# Substitutions in a nanobody against a DUF7417 domain-containing protein

The target is a DUF7417 domain-containing protein, possibly a single domain of it: MTDSIEADEAPPKRHMTTLEACLICEGEKEADEATVLEAWAYLIRTGVVWSLQGFYGRTAADLIEGGTISRDGKVLV

The starting nanobody (both chains are numbered sequentially): DVQLQASGGGSVQAGGSLRLSCVASQNVSDFDSVGWYRQVPGSQRERVALIIKNVRIYAGSVEGRFTISRDNAKNSIYLQMNNLKPEDSAVYYCRARGEPEYWGQGTQVTVSS

Folding the sequences together gives this model.
Amino acid sequence: MTDSIEADEAPPKRHMTTLEACLICEGEKEADEATVLEAWAYLIRTGVVWSLQGFYGRTAADLIEGGTISRDGKVLV
Amino acid sequence: DVQLQASGGGSVQAGGSLRLSCVASQNVSDFDSVGWYRQVPGSQRERVALIIKNVRIYAGSVEGRFTISRDNAKNSIYLQMNNLKPEDSAVYYCRARGEPEYWGQGTQVTVSS
């Protein structure tokens, strides 16, 4: 009987879906600051951020203009 | 017409603490984000801390030393600044961003060696 099917196999940390990124960006899914920034970077990198609700586009523009995330979606800190 | 009023700045020795406050004339939860920025003369204004929805984001230079918080009942945003360093000296501005954005008037923080 194996009840610990994937004990140390968390989902791949580099693979983020648009839905997961949105949940993280809105604070609906708990994530540390680095993961939150990567979620914003993902939405910017894919270009999806500009097609979502205005909150996303306004916030993404702010993060780029403030130098937190590059225009091509890299976290700069 | 939204007004933001910043306060809490002052002079402190390195290693000390200050708490900045920013009171808004309307509900701070109505904005996309609220936060603190700082500027030294001759430099661009830089992000210090943001709250985007319920998520807090900090500049790397202040992480672990500064804490942003929000009190919706008081329409206020705070920045607790601990273990202050001379390089933290700047005018600190609070910001509420939505459509449109609003800035406070600034409050001076000076950290002596």

The structures here are predicted, and every binding outcome is computed from them rather than measured.

## 1. Asp32Asn + Tyr58Phe

Upon Asp32Asn + Tyr58Phe, the complex is predicted to form less readily than with the starting design, our reference. Asp32 in CDR1 lies against target Phe55 and forms a salt bridge with target Arg58, whereas neutral Asn32 holds no consistent contact. In CDR2, Tyr58 has a backbone hydrogen bond to target Glu33, while Phe58 only grazes target Cys25 and Phe55. Losing the charge pair is a plausible cause, but the binding pose also changes, and neither substitution is isolated.

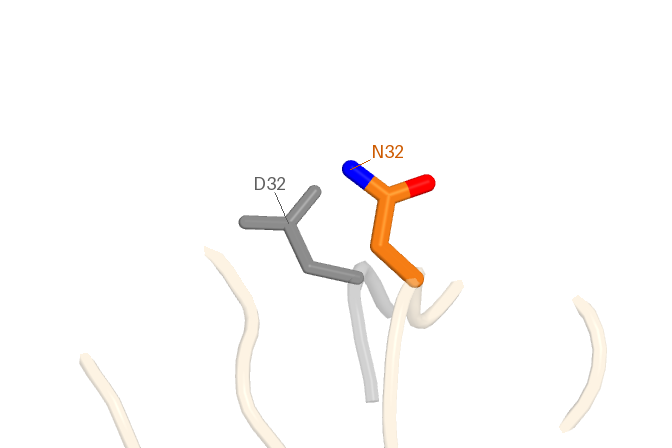
Asp32Asn, with the old binder laid onto the new pose and no target residue close enough to draw (in close-ups, the old side chain is gray, the new one orange and target residues blue). Throughout, dashed lines are the polar contacts of just the one model drawn; some don't hold up in repeat predictions, and the text doesn't count them.

## 2. Leu50Arg + Arg97His

The predicted affinity conferred by Leu50Arg + Arg97His trails that of the reference by a wide margin. Leu50 in CDR2 only brushes target Asp62 and Leu63, while Arg97 in CDR3 rests on that aspartate and pairs with its charge. The variant cannot be placed reliably on the target, so its contacts are unknown, and either substitution could be responsible.

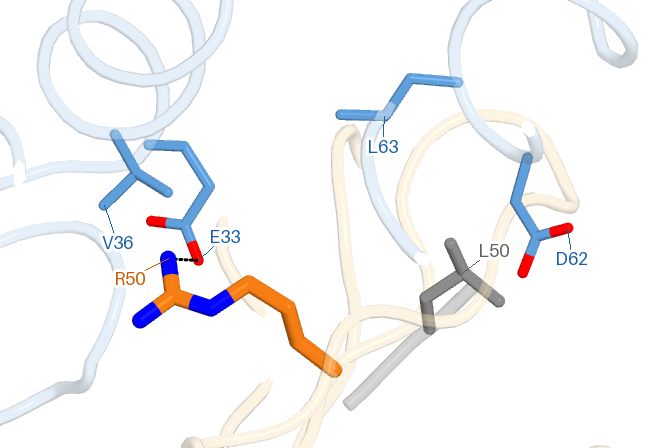
Leu50Arg, shown with target Glu33, Val36, Asp62 and Leu63.

## 3. Arg56Tyr

Variant Arg56Tyr has lower predicted affinity than the reference. Both side chains at this CDR2 position make only marginal contact with target Glu33, so the contacts don't explain the drop. A positive charge near that glutamate may help from a distance.

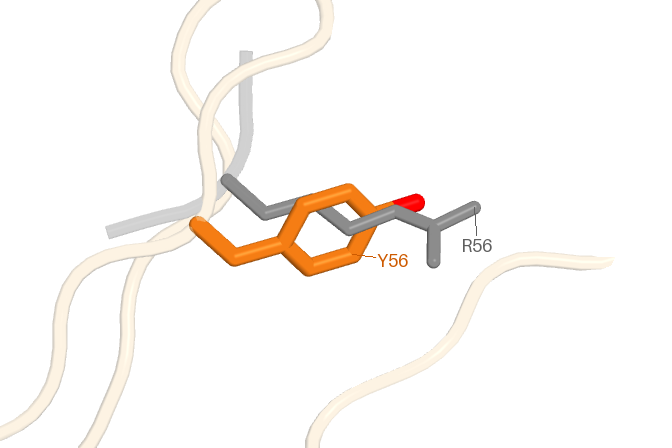
Arg56Tyr, with no target residue near enough to be drawn.

## 4. Asp32Glu + Ile52Val

Modeling suggests that, upon Asp32Glu + Ile52Val, the nanobody loses affinity, and no dependable pose emerges. Glutamate keeps the charge that pairs Asp32 with target Arg58 but adds a methylene. Valine removes a carbon from CDR2's Ile52, which sits against target Phe55 and Thr59. Both substitutions are conservative, so I suspect that exact length matters for at least one of these side chains.

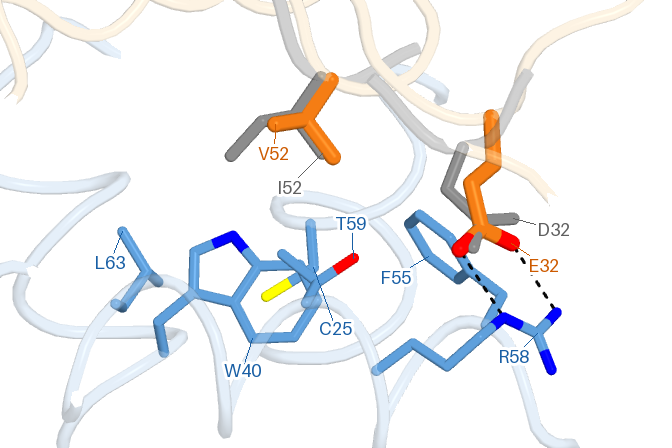
Ile52Val and Asp32Glu, shown with target Cys25, Trp40, Phe55, Arg58, Thr59 and Leu63.

## 5. Asp32Asn + Arg97Met

Predicted affinity after Asp32Asn + Arg97Met: sharply reduced. The pair removes the charges behind Asp32's salt bridge to target Arg58 and Arg97's to target Asp62, and the resulting pose is too uncertain to read. Asp32Asn is shared with step 1, which makes it a suspect, though methionine may contribute.

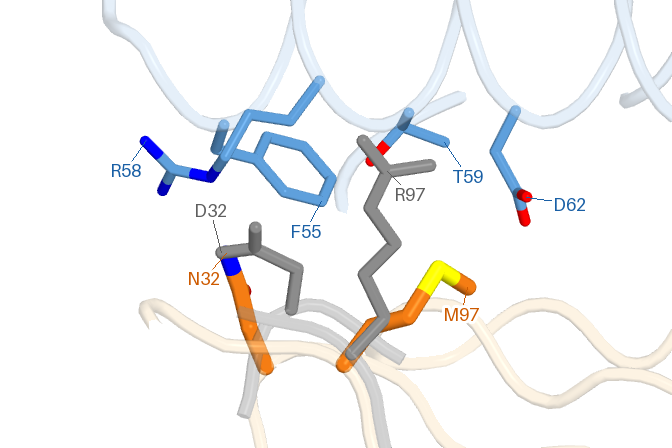
Arg97Met and Asp32Asn, with the variant laid onto the earlier design's pose beside target Phe55, Arg58, Thr59 and Asp62.

## 6. Tyr58Asp + Arg97Leu

Upon Tyr58Asp + Arg97Leu, the complex is predicted to form more readily, and this variant becomes the reference. That is surprising on charge alone. Asp58 keeps the backbone hydrogen bond to target Glu33 but brings a like charge close to it, and Leu97 still rests on target Asp62 but gives up the salt bridge.

Other nanobody residues may make up the difference. Framework Arg47 now pairs with target Asp62, CDR3's Glu99 pairs with target Arg58, and Ile52 reaches target Trp40. We can't credit either substitution alone, but a positive charge at position 97 is evidently dispensable here.

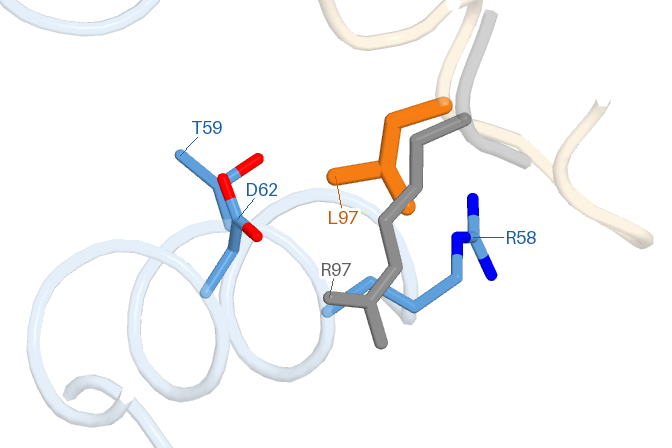
Arg97Leu, shown with target Arg58, Thr59 and Asp62.

## 7. Pro100Gly

The predicted affinity conferred by Pro100Gly exceeds that of the reference, so the substitution is carried forward. Neither residue at this CDR3 position makes a lasting contact. Nanobody Lys53 even loses its contact with target Glu26, and Glu99 its salt bridge to target Arg58, so the contacts don't account for the gain. Replacing rigid proline with flexible glycine may let the loop settle more comfortably.

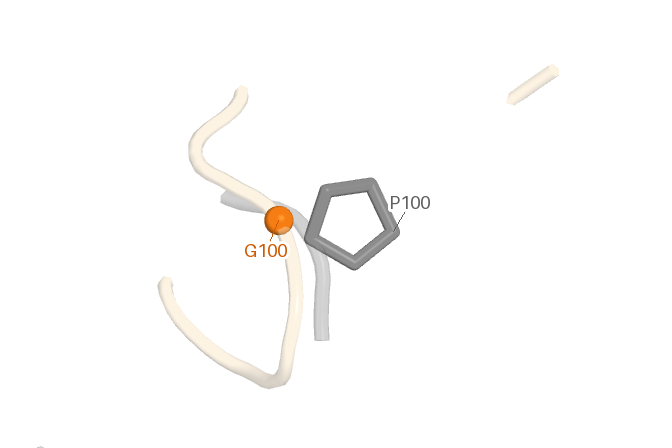
Pro100Gly, with no target residue near enough to be drawn.

## 8. Asp32Gly + Gly98Arg

Variant Asp32Gly + Gly98Arg has much lower predicted affinity than the reference and no trustworthy pose. Glycine strips away the side chain that meets target Phe55 and Arg58. In CDR3, Gly98 hydrogen-bonds to the same arginine through its backbone, and Arg98 would add bulk and a like charge there. Either substitution could plausibly disrupt this patch.

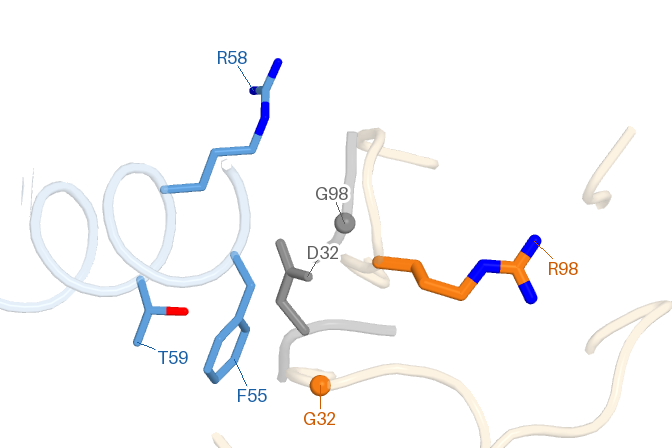
Asp32Gly and Gly98Arg, shown with target Phe55, Arg58 and Thr59.

## 9. Leu50Phe + Gly98Pro

Modeling suggests that, upon Leu50Phe + Gly98Pro, the nanobody loses a great deal of affinity. Phe50 makes fuller contact with target Leu63 than leucine does, nanobody Tyr37 gains a hydrogen bond to target Asp62, and Lys53 returns to target Glu26. However, Pro98 only skims target Arg58, and the backbone hydrogen bond is gone. Proline's restricted backbone is my guess at the cause, though Phe50 is not cleared.

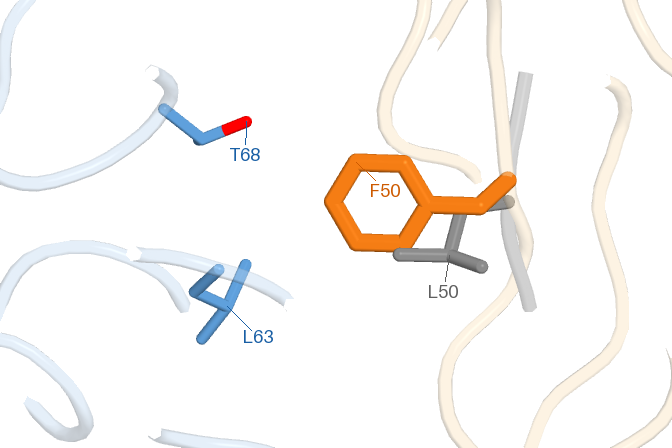
Leu50Phe, shown with target Leu63 and Thr68.

## 10. Val55Lys + Asp58Arg

Predicted affinity after Val55Lys + Asp58Arg: essentially unchanged, so the reference stays. In CDR2, Lys55 keeps valine's contact with target Val36 and adds a salt bridge to target Glu30. Arg58 of the nanobody retains the backbone hydrogen bond to target Glu33 and turns the like-charge pairing into a salt bridge. It also leans on target Val77 and hydrogen-bonds to its backbone.

Against this, nanobody Ala59 loses its backbone hydrogen bond to target Glu33. That loss, or the cost of desolvating and ordering long charged side chains, may cancel the new contacts.

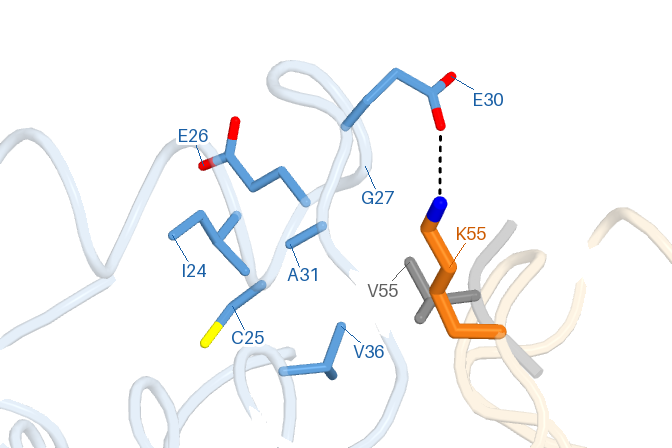
Val55Lys, shown with nearby target residues including Glu26, Glu30 and Val36.

## 11. Asp32Met + Ile57Trp

Upon Asp32Met + Ile57Trp, the complex is predicted to form far less readily, with no convincing placement on the target. Methionine cannot replace Asp32's salt bridge to target Arg58. Ile57 in CDR2 nestles against target Val36 and Leu37, where tryptophan may be too large. The two effects can't be separated.

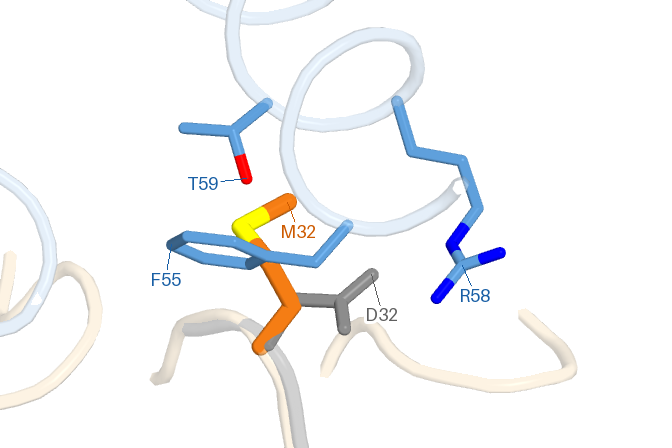
Asp32Met, with the variant laid onto the earlier design's pose beside target Phe55, Arg58 and Thr59.

## 12. Arg95Leu

The predicted affinity conferred by Arg95Leu falls far short of the reference's, and the pose becomes unreliable. Arg95 in CDR3 forms a salt bridge with target Asp62, which leucine cannot do. Because this substitution comes alone, it points directly to Arg95, probably for its charge and reach. Compare position 97, where the same exchange beside the same aspartate is accommodated.

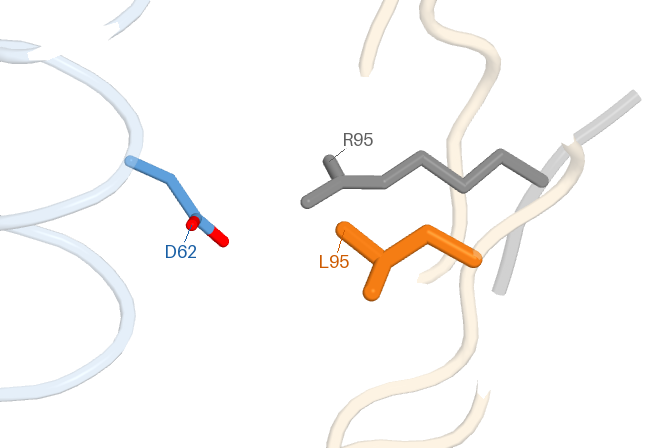
Arg95Leu, shown with target Asp62.

## 13. Lys53Val + Ala59Gln

Variant Lys53Val + Ala59Gln has far lower predicted affinity than the reference, and its position on the target is unresolved. Lys53 in CDR2 lies against target Phe55, a contact that short, branched valine may not reach. Ala59 sits close to target Glu33 and hydrogen-bonds to it through the backbone, so glutamine might crowd that spot. Either could explain the loss.

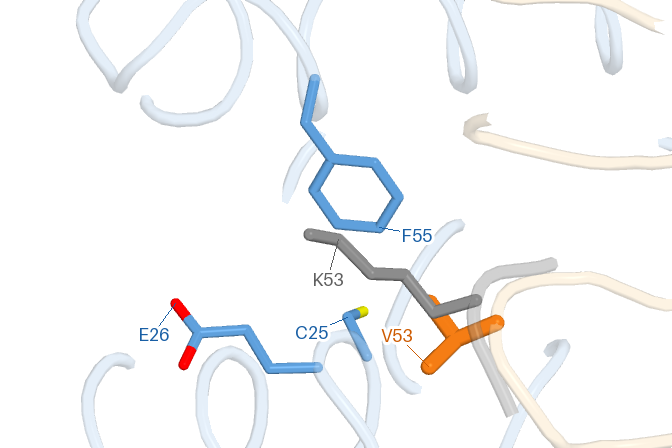
Lys53Val, shown with target Cys25, Glu26 and Phe55.

## 14. Leu50Asn

Modeling suggests that, upon Leu50Asn, the nanobody roughly retains its affinity, and the reference is kept. A glancing contact with target Leu63 gives way to an equally light one with target Asp62. Nanobody Lys53 regains target Glu26, while Ile52 loses touch with target Leu63. Leucine's hydrophobicity appears to contribute little here.

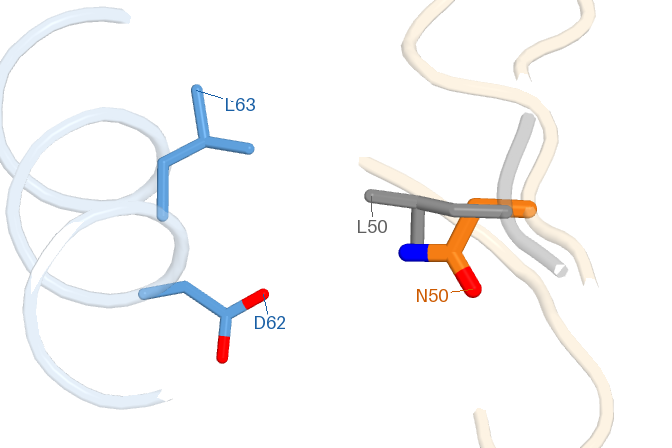
Leu50Asn, shown with target Asp62 and Leu63.

## 15. Asp32Tyr + Val55Ile

Predicted affinity after Asp32Tyr + Val55Ile: greatly reduced. Tyr32 spreads across target Gly54, Phe55 and Arg58 but forms no salt bridge. Ile55 meets target Val36 much as valine does, and nanobody Ala59 loses its backbone hydrogen bond to target Glu33. Since step 10 tolerates both a larger residue at 55 and the loss of that bond, replacing Asp32 is the likelier cause.

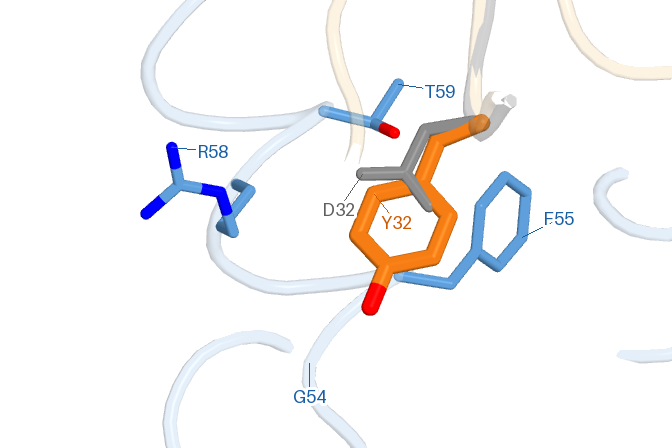
Asp32Tyr, shown with target Gly54, Phe55, Arg58 and Thr59.

## 16. Leu50Arg + Asn54Thr

Upon Leu50Arg + Asn54Thr, the complex is predicted to form more readily, making this the new reference. Where Leu50 only brushes target Leu63, Arg50 extends to target Thr68, rests against it and hydrogen-bonds to it. At CDR2 position 54, a faint contact with target Glu26 shifts to target Gly27, and nanobody Lys53 again meets Glu26.

Arg50 offers the more obvious explanation, but it is not isolated. It also appears in the heavy loss of step 2, alongside His97 and in an earlier background, so its value may depend on its neighbors.

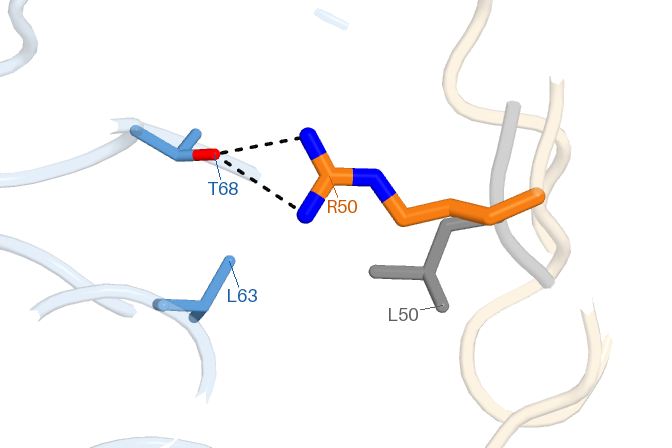
Leu50Arg, shown with target Leu63 and Thr68.

## 17. Arg50Gln + Gly98Leu

The predicted affinity conferred by Arg50Gln + Gly98Leu trails that of the reference. The shorter Gln50 lets go of target Thr68 and hydrogen-bonds to target Asp62 instead. Leu98 preserves the backbone hydrogen bond to target Arg58. This fits a useful role for Arg50's reach, although leucine's bulk could carry its own cost.

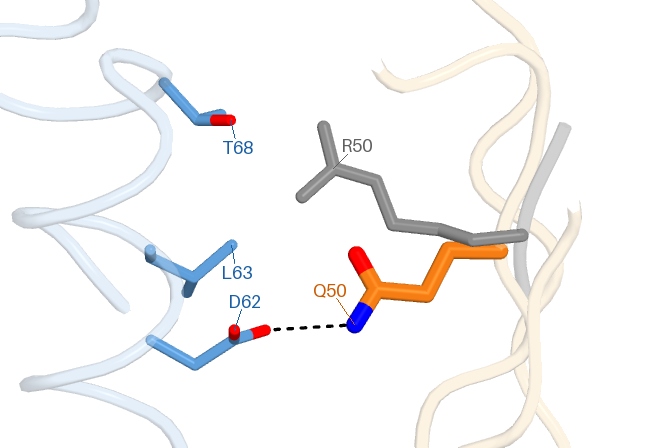
Arg50Gln, shown with target Asp62, Leu63 and Thr68.

## 18. Arg95Asn

Variant Arg95Asn has much lower predicted affinity than the reference and no credible pose. Asparagine is polar, but too short and uncharged to reproduce the salt bridge to target Asp62. Together with Arg95Leu, this suggests that neither hydrophobic bulk nor polarity alone can stand in for arginine.

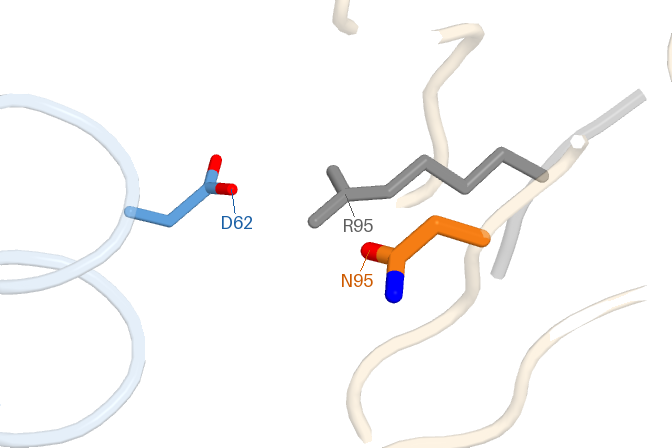
Arg95Asn, shown with target Asp62.

## What this target wants from a binder

The best design comes from step 16 and carries Leu50Arg + Asn54Thr + Tyr58Asp + Arg97Leu + Pro100Gly. It has a confidently modeled interface and far higher predicted affinity than the start.

Its sequence: DVQLQASGGGSVQAGGSLRLSCVASQNVSDFDSVGWYRQVPGSQRERVARIIKTVRIDAGSVEGRFTISRDNAKNSIYLQMNNLKPEDSAVYYCRALGEGEYWGQGTQVTVSS

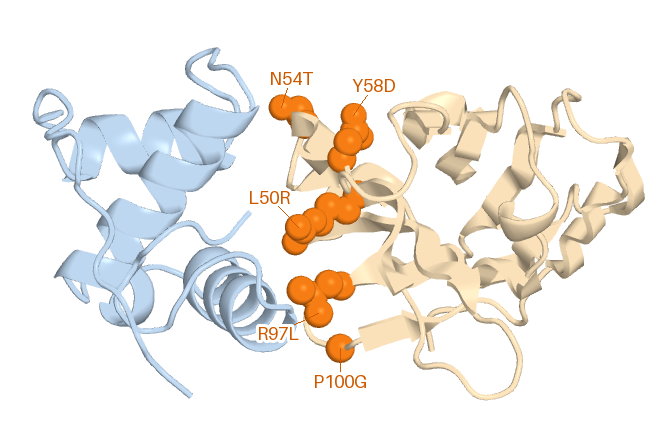
The whole final complex, with the target pale blue, the nanobody pale orange and side chains that differ from the start as orange spheres.

The predictions favor opposite charges facing the target's helical Arg58 and Asp62, supplied by nanobody Asp32 and Arg95. The case for Arg95 is the cleanest, since it rests on single substitutions. Every variant that replaces Asp32 also loses predicted affinity, even with glutamate, but each carries a second substitution.

CDR2 supplies most of the hydrophobic contact, and the models favor moderately sized aliphatic side chains at 52 and 57. Ile52 meets target Trp40, Phe55 and Thr59, while Ile57 meets target Glu33, Val36 and Leu37. Nanobody Val55 also covers target Val36, and the long Lys53 lies against target Glu26 and Phe55.

At target Thr68, the favored design offers long hydrogen-bond donors, Arg47 and Arg50. In CDR3 it has Leu97 against target Asp62, Gly98 with its backbone bonded to target Arg58, and glycine in place of proline at 100.

The predictions argue against removing Asp32, Arg95 or the nanobody's Arg56 and, more tentatively, against shortening Ile52 or Lys53, enlarging Ile57 or Ala59, or replacing Gly98. They also give little reason to chase extra contacts for their own sake, since added salt bridges to target Glu30 and Glu33 bring no computed gain.